# Nanobody variants against an Erythrobacter reductase

The target was a protein annotated as phosphoadenosine phosphosulfate reductase from Erythrobacter, possibly a single domain of it. The binder was a 113-residue nanobody, numbered here sequentially rather than by an antibody scheme.

Target sequence: MIGLNGIAMLAACGAETGVQVDDAPVSNPAELEASLAADGQPAEGFYRAVDETGFVLIEELRSDGTYVFTDADGKLIEEGTYVQRTPQLPCFTPKAEGAVEKCYLDEIGEDGVWRTTDPDTGIVSVIERIEQL

Starting nanobody: QVQLQESGGGLVQPGGSLRLSCAASGTLANLYYLGWYRQAPGKERELVASITSSGYANYAESVEGRFTISRDNVKNTLYLQMNSLKPEDTAMYYCRDLIRNSWGQGTQVTVSS

Structure prediction before any mutation:
């Protein structure tokens, strides 16, 4: 007689393979949302944004609240500071005199595709997380 | 399709100033990333300055402090203010939509004594 072991719990809810969630203690929900991106994971990391013309923007969001955008060849396009006001509202302030914070609308559609919309231009880009380049 | 038209080039003495303009026409373009390039005789086109829709500008080292790129998102117009012009700034200047890889036809800037 061989006993069967219990079935391991499944990670649920659209989780990717073994993805770590931000489990750091937070004192209130607003701070948690400010640290999370639209996919429910910490905003820090690398992303590829591709617009409708095929233009590629590489985004690095750093744990110190700074960001760097480059093109596919690594050429600097923009840098500054960011904050996630909500998971759907990443806000960027470029490092420039007189800069104003600019917030984008991020959403994951019914098709599972993460889109970000530039409110000034209406340009929509498809976002995916990538490994460090 | 976006069409780009430069203007404001001309002949100027060393130390002078010019202001270039680039108007987008056709469809009202969503112009995230724009730039000015130049091509001197016998040389490749080179980036002079670029600007994002949020106003973040980059400059070639050779023009930093002398040239200022700016844009008017309402008019869909890109500008290049060129001060303290030098003979080595003589070139055909082109505006470019770096997203669509669209180029204007160019405007000549000539700096000579």
């Amino acid at each position: 007689m061989i006993g069967l072991n219990g079935i391991a719990m499944l990670a649920a809810c659209g989780a990717e393979t073994g993805v770590q969630v931000d489990d750091a203690p937070v004192s209130n929900p607003a701070e948690l949302e400010a640290s999370l991106a639209a996919d429910g994971q910490p905003a820090e990391g690398f992303y590829r944004a591709v617009d409708e013309t095929g233009f590629v923007l590489i985004e690095e969001l750093r744990s110190d609240g700074t960001y760097v955008f480059t093109d596919a060849d690594g050429k600097l396009i923009e840098e500054g500071t960011y904050v996630q006001r909500t998971p759907q509202l990443p806000c960027f302030t470029p490092k420039a005199e007189g800069a104003v914070e600019k917030c984008y609308l991020d959403e994951i559609g019914e098709d599972g595709v993460w889109r970000t919309t530039d409110p000034d231009t209406g340009i929509v880009s498809v976002i995916e997380r990538i490994e460090q380049l | 399709q976006v069409q780009l038209q430069e203007s404001g080039g001309g002949l100027v003495q060393p130390g002078g100033s010019l202001r270039l303009s680039c108007a987008a026409s056709g469809t009202l373009a969503n112009l995230y990333y724009l730039g000015w390039y130049r091509q001197a005789p016998g040389k490749e086109r080179e980036l002079v300055a670029s600007i994002t829709s949020s106003g973040y500008a980059n400059y070639a080292e050779s023009v930093e402090g002398r040239f200022t790129i700016s844009r008017d998102n309402v008019k869909n117009t890109l500008y290049l203010q060129m001060n303290s012009l030098k003979p080595e700034d003589t070139a055909m200047y082109y505006c470019r939509d770096l997203i669509r890889n669209s180029w204007g036809q160019g405007t000549q800037v000539t700096v000579s004594s």

The target site combined strand residues, including hydrophobic F55 and I77, acidic E78 and E79, and P94 and K102, with loop residues such as T53, L76 and T121. All structures and mutation effects came from computational prediction, and none was measured. Each variant was built on the running best, initially the starting nanobody.

## The three binding loops

The first variant changed Y to I at position 33 and Y to R at position 56, and was expected to bind more weakly than the start. Binder Y33 had rested against target F55 and I77, while binder Y56 had covered target I77, E78, E79, P94 and K95 and hydrogen-bonded to E79. The variant could not be placed reliably, suggesting that a positive charge near the glutamates did not make up for losing two rings.

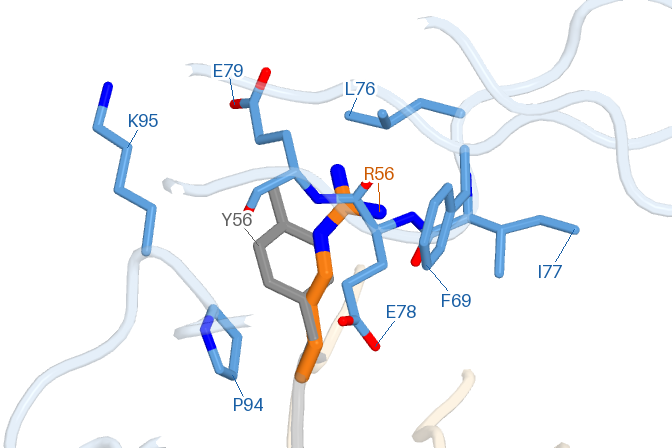
Y to R at position 56, overlaid on the earlier pose near target I77, E78, E79 and P94, with the old side chain gray, the new one orange and target residues blue. Only one of the repeated predictions is pictured each time, with dashes for its possible hydrogen bonds; the text goes by what most predictions agree on, which may be fewer bonds.

With L to D at position 98, the interface was predicted to bind worse. This CDR3 leucine had made no consistent target contact, and the aspartate variant had no dependable pose, so contacts did not explain the loss.

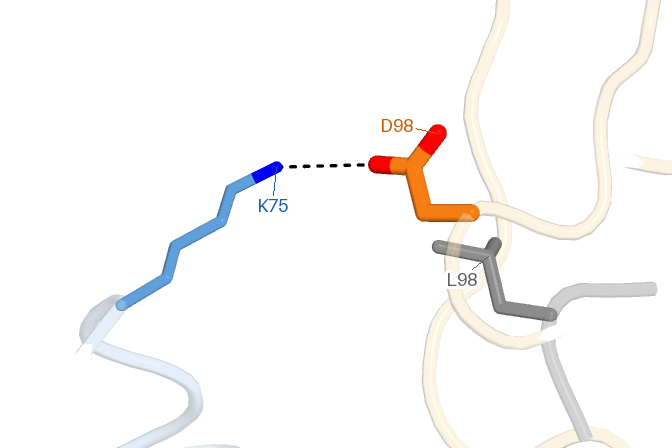
L to D at position 98, with target K75.

Changing L to V at position 31 gave what was probably a much stronger binder, and it became the running best. Both side chains only grazed target T121. The smaller, branched valine may have settled CDR1 into a more suitable shape, though the contacts offered no explanation.

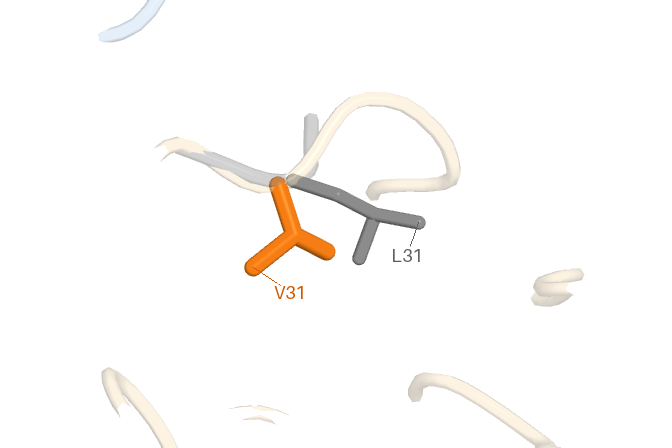
L to V at position 31, with no target residue near enough to be drawn.

The pair S to T at position 54 and G to L at position 55 was classed as affinity-enhancing in the prediction and was carried forward. Binder T54 kept serine's hydrogen bond to target E78 and added contact with P94 and K102, plausibly through its extra methyl group. Binder L55, like the glycine, only brushed target A96. Binder Y32 also gained a hydrogen bond to target E78, while binder S53 lost one to K102. Neither mutation was tested alone.

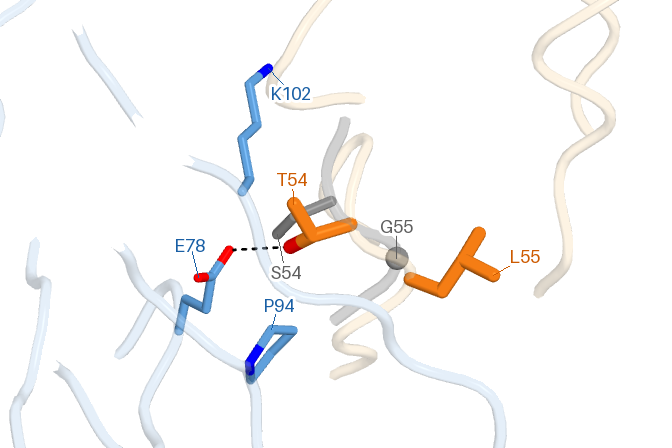
S to T at position 54 and G to L at position 55, with target E78, P94 and K102.

## Around the target's I77 to E79 strand

Changing N to L at position 30 and Y to Q at position 33 greatly weakened predicted affinity. Binder L30 sat more fully against target T121 than the asparagine had, but binder Q33 kept only I77 and lost F55. The pose shifted, and binder N58 lost its hydrogen bonds to the backbone of target L76 and I77. A flexible amide was probably a poor substitute for a ring on this hydrophobic patch.

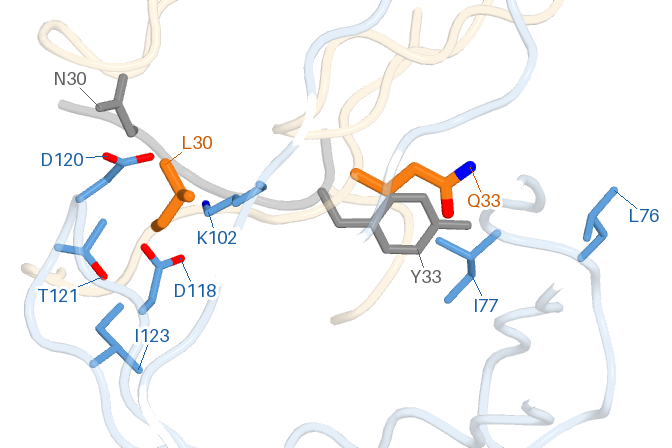
N to L at position 30 and Y to Q at position 33, with target I77, D120, T121 and I123.

One would expect the variant with T to N at position 54 and I to Y at position 99 to bind much more weakly. Binder N54 still hydrogen-bonded to target E78 but left P94 and K102. Binder Y99 kept contact with target F55, lay against D51, T53 and I123, and bonded to D51, but lost isoleucine's backbone hydrogen bond to T53. The wider reach evidently did not offset what was lost.

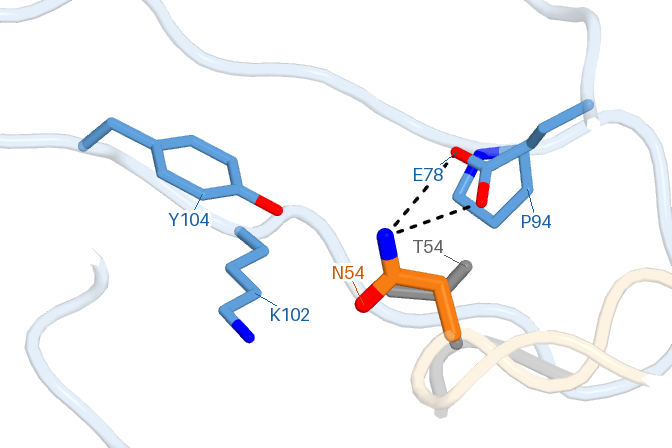
T to N at position 54, with target E78, P94 and K102.

With Y to W at both positions 33 and 56, the modelled interface bound far worse. The binder's tyrosines had flanked target I77, with Y56 also reaching L76, and no trustworthy pose remained. Tryptophan is aromatic too, but it may have been too bulky, and it lacks the hydroxyl that could bond to target E79.

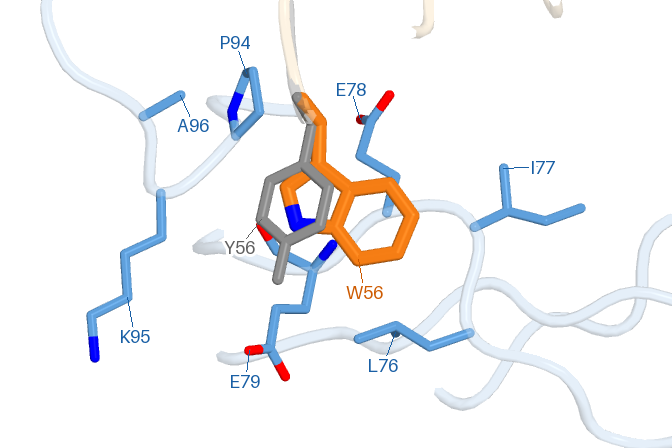
Y to W at position 56, overlaid on the earlier pose near target L76, I77, E79 and P94.

Changing Y to T at position 32 and Y to V at position 33 probably made a far weaker binder. Binder Y32 had touched target I77 and bonded to E78, beside Y33 on F55 and I77. The variant's placement was uncertain, and its short side chains likely could not span those distances.

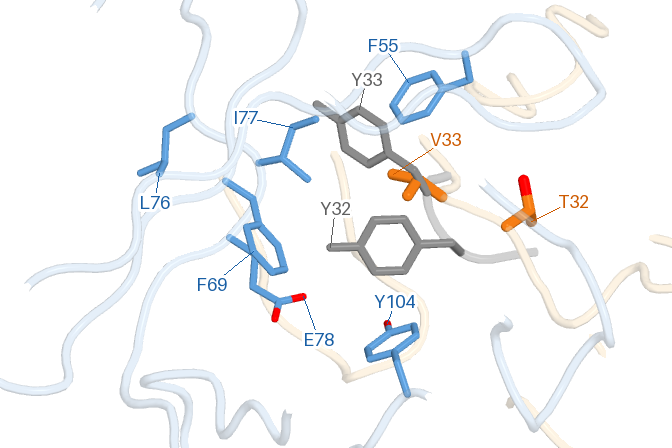
Y to T at position 32 and Y to V at position 33, overlaid on the earlier pose near target F55, I77 and E78.

The pair T to H at position 52 and Y to V at position 56 was computed to be strongly affinity-reducing. Binder T52 had lain against target I77 and hydrogen-bonded to E78. No convincing complex emerged: histidine may have crowded that spot, while valine offered neither tyrosine's broad face nor its hydroxyl.

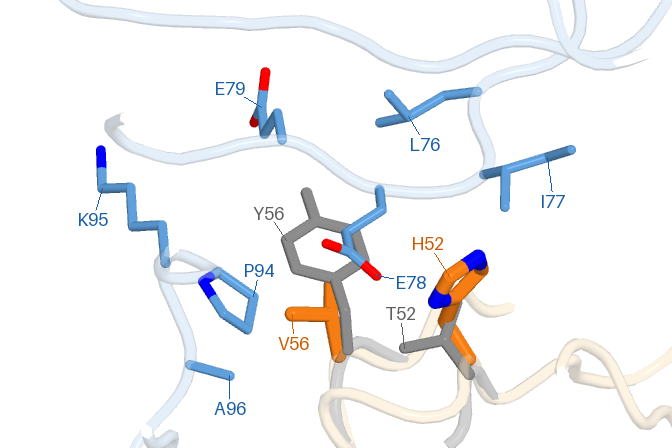
T to H at position 52 and Y to V at position 56, overlaid on the earlier pose near target I77, E78, E79 and P94.

## The approaches to target L76, F55 and E78

Changing N to T at position 58 and L to F at position 98 improved predicted affinity, and this variant became the running best. Binder T58 rested against target L76, replacing asparagine's hydrogen bonds to the L76 and I77 backbone. Binder F98, like the leucine in the preceding best, only skimmed target F55. Threonine's methyl may have suited L76, but the two contributions could not be separated.

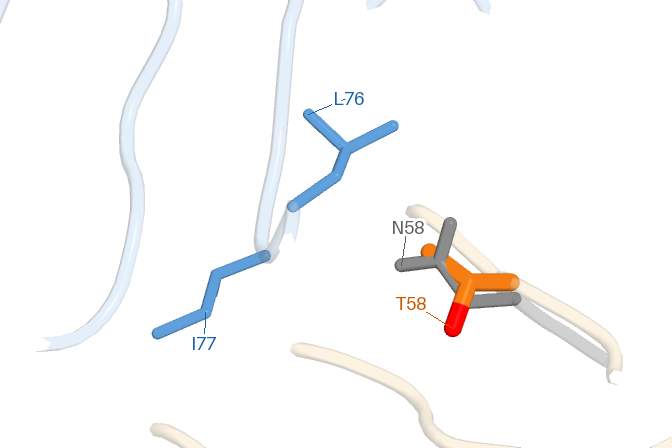
N to T at position 58, with target L76 and I77.

The variant with Y to L at position 32 and F to L at position 98 was expected to bind much more weakly. Binder Y32 by now lay against target F55, L57 and I77 while bonding to E78, a double role that leucine cannot fill. The pose became unreliable. Since earlier best designs had carried L98, position 32 was the likelier cause.

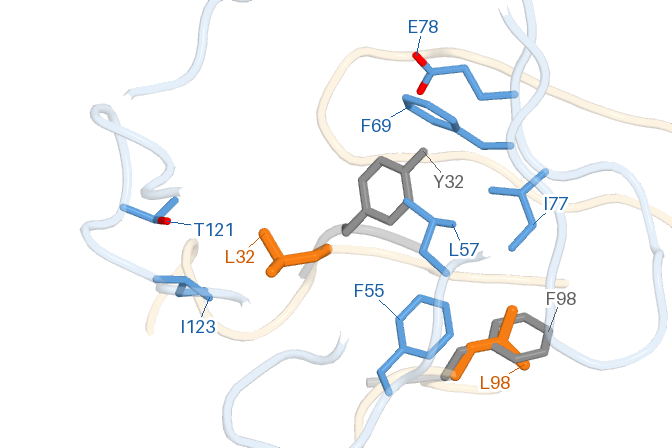
Y to L at position 32 and F to L at position 98, overlaid on the earlier pose near target F55, L57, I77 and E78.

With Y to R at position 32 and T to N at position 54, the interface was predicted to bind far worse. Both original residues had bonded to target E78, and no clear binding mode survived. Arginine could in principle pair with that glutamate, but would put a charge beside hydrophobic F55, L57 and I77.

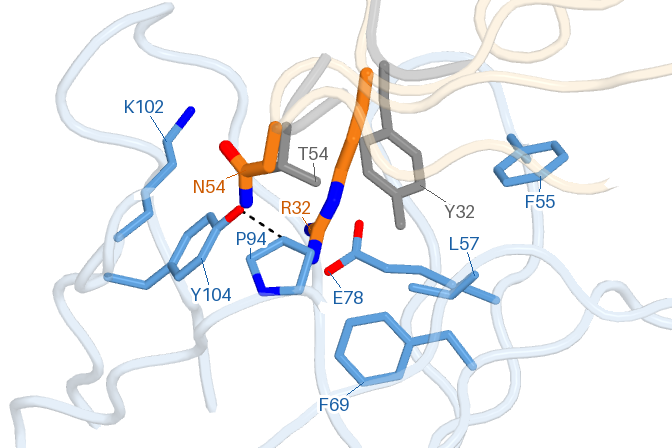
Y to R at position 32 and T to N at position 54, with target F55, L57, E78 and K102.

Changing T to V at position 54 and I to V at position 99 probably gave a much weaker binder. Its position on the target was unresolved. At binder position 54, valine kept threonine's shape but lacked the hydroxyl for target E78; at 99, it offered less surface to target F55. Either could have mattered.

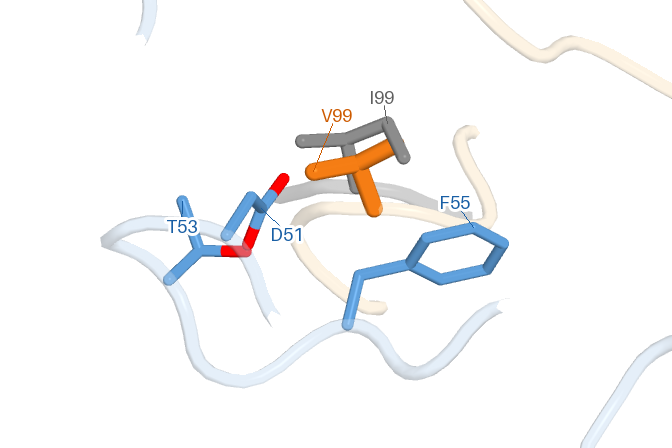
I to V at position 99, overlaid on the earlier pose near target D51, T53 and F55.

## Positions 33 and 56 and the interface rim

The pair Y to F at position 33 and Y to H at position 56 was classed as sharply affinity-reducing in the model. Both kept a ring, yet the complex could not be modelled with confidence. Binder F33 could presumably still cover target F55 and I77, whereas the shorter H56 may have fallen short of target E79, though neither was tested alone.

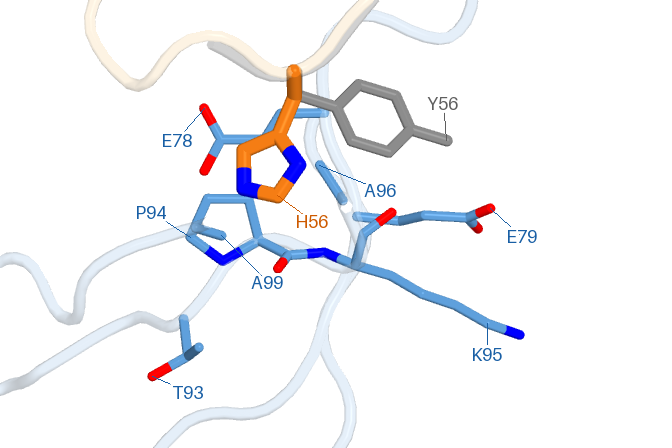
Y to H at position 56, overlaid on the earlier pose near target E78, E79, P94 and K95.

Changing T to W at position 58 greatly weakened predicted affinity. Binder T58 had fitted against target L76, and the tryptophan variant found no settled pose. With asparagine and threonine both accommodated here, the large ring probably exceeded the space available.

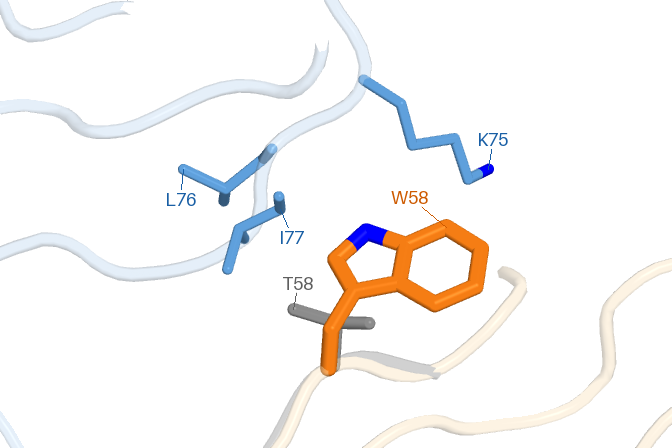
T to W at position 58, overlaid on the earlier pose near target K75, L76 and I77.

One would expect the variant with Y to T at position 56 to bind far more weakly. The binder's tyrosine had bridged the target's L76 to E79 stretch and its P94 and K95, and without it no credible pose remained. This isolated mutation suggested that a hydroxyl was insufficient without the ring's reach and surface.

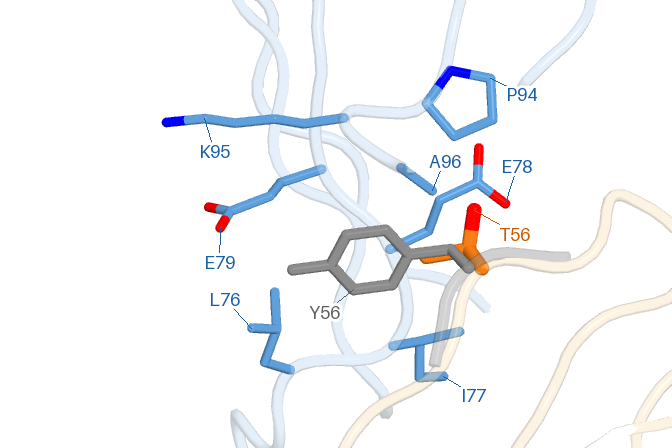
Y to T at position 56, overlaid on the earlier pose near target I77, E79, P94 and K95.

With Y to L at position 33 and F to R at position 98, the computed interface bound far worse. Binder L33 still touched target F55 and I77, and R98 traded a glancing contact with F55 for a salt bridge to target D71. Binder T54 lost contact with target K102. The salt bridge did not rescue the variant, perhaps because leucine covered the patch less well or because position 98 tolerated charge poorly.

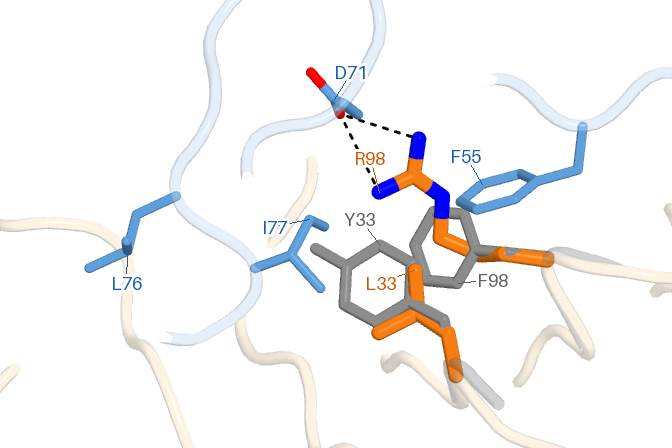
Y to L at position 33 and F to R at position 98, with target F55, D71 and I77.

Changing N to H at position 30 probably gave an equally good binder, and the running best was retained. Binder H30 lay against target T121, which asparagine had only grazed, so extra contact there seemed to add little.

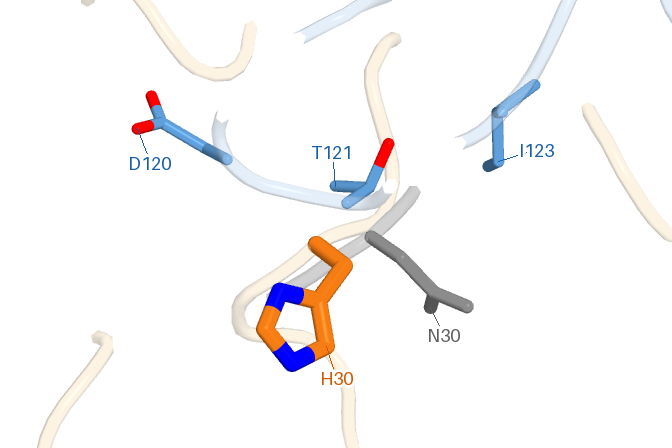
N to H at position 30, with target D120, T121 and I123.

## The assembled interface

The overall best carried five mutations: L to V at position 31, S to T at position 54, G to L at position 55, N to T at position 58 and L to F at position 98. Its interface was confidently modelled, and it was predicted to bind far better than the start.

Final nanobody: QVQLQESGGGLVQPGGSLRLSCAASGTLANVYYLGWYRQAPGKERELVASITSTLYATYAESVEGRFTISRDNVKNTLYLQMNSLKPEDTAMYYCRDFIRNSWGQGTQVTVSS

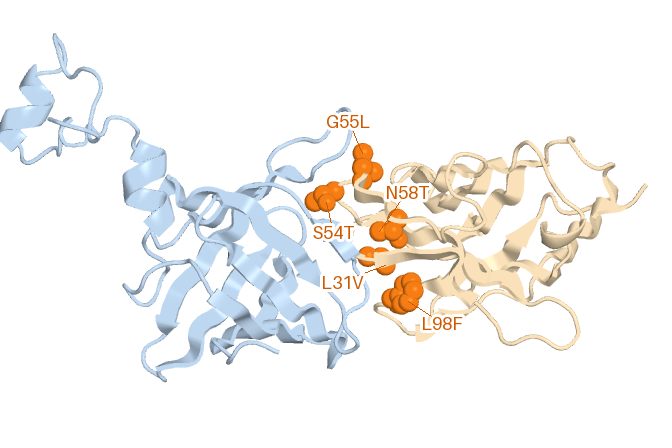
The whole final complex, with the target pale blue, the binder pale orange and side chains that differ from the start as orange spheres.

## What the predictions favored

The predictions favored covering the target's hydrophobic F55, L57 and I77 while supplying hydroxyls to E78 and E79. Binder Y32 and Y33 covered that patch, Y32, T52 and T54 bonded to target E78, and Y56 bonded to E79 while reaching P94. The case for tyrosine was clearest at position 56; the other four were mutated only in pairs.

Around this core, the predictions favored compact binder side chains: valine at 31, threonine at 58 against target L76, and isoleucine at 99 against F55, with its backbone bonded to T53. Position 98 fared best with a hydrophobic residue, and position 30 accepted asparagine or histidine. The changes to avoid were replacing the three tyrosines, even with other rings, swapping out threonine's hydroxyl at 52 or 54, adding bulk at 58, and placing a charge at 98.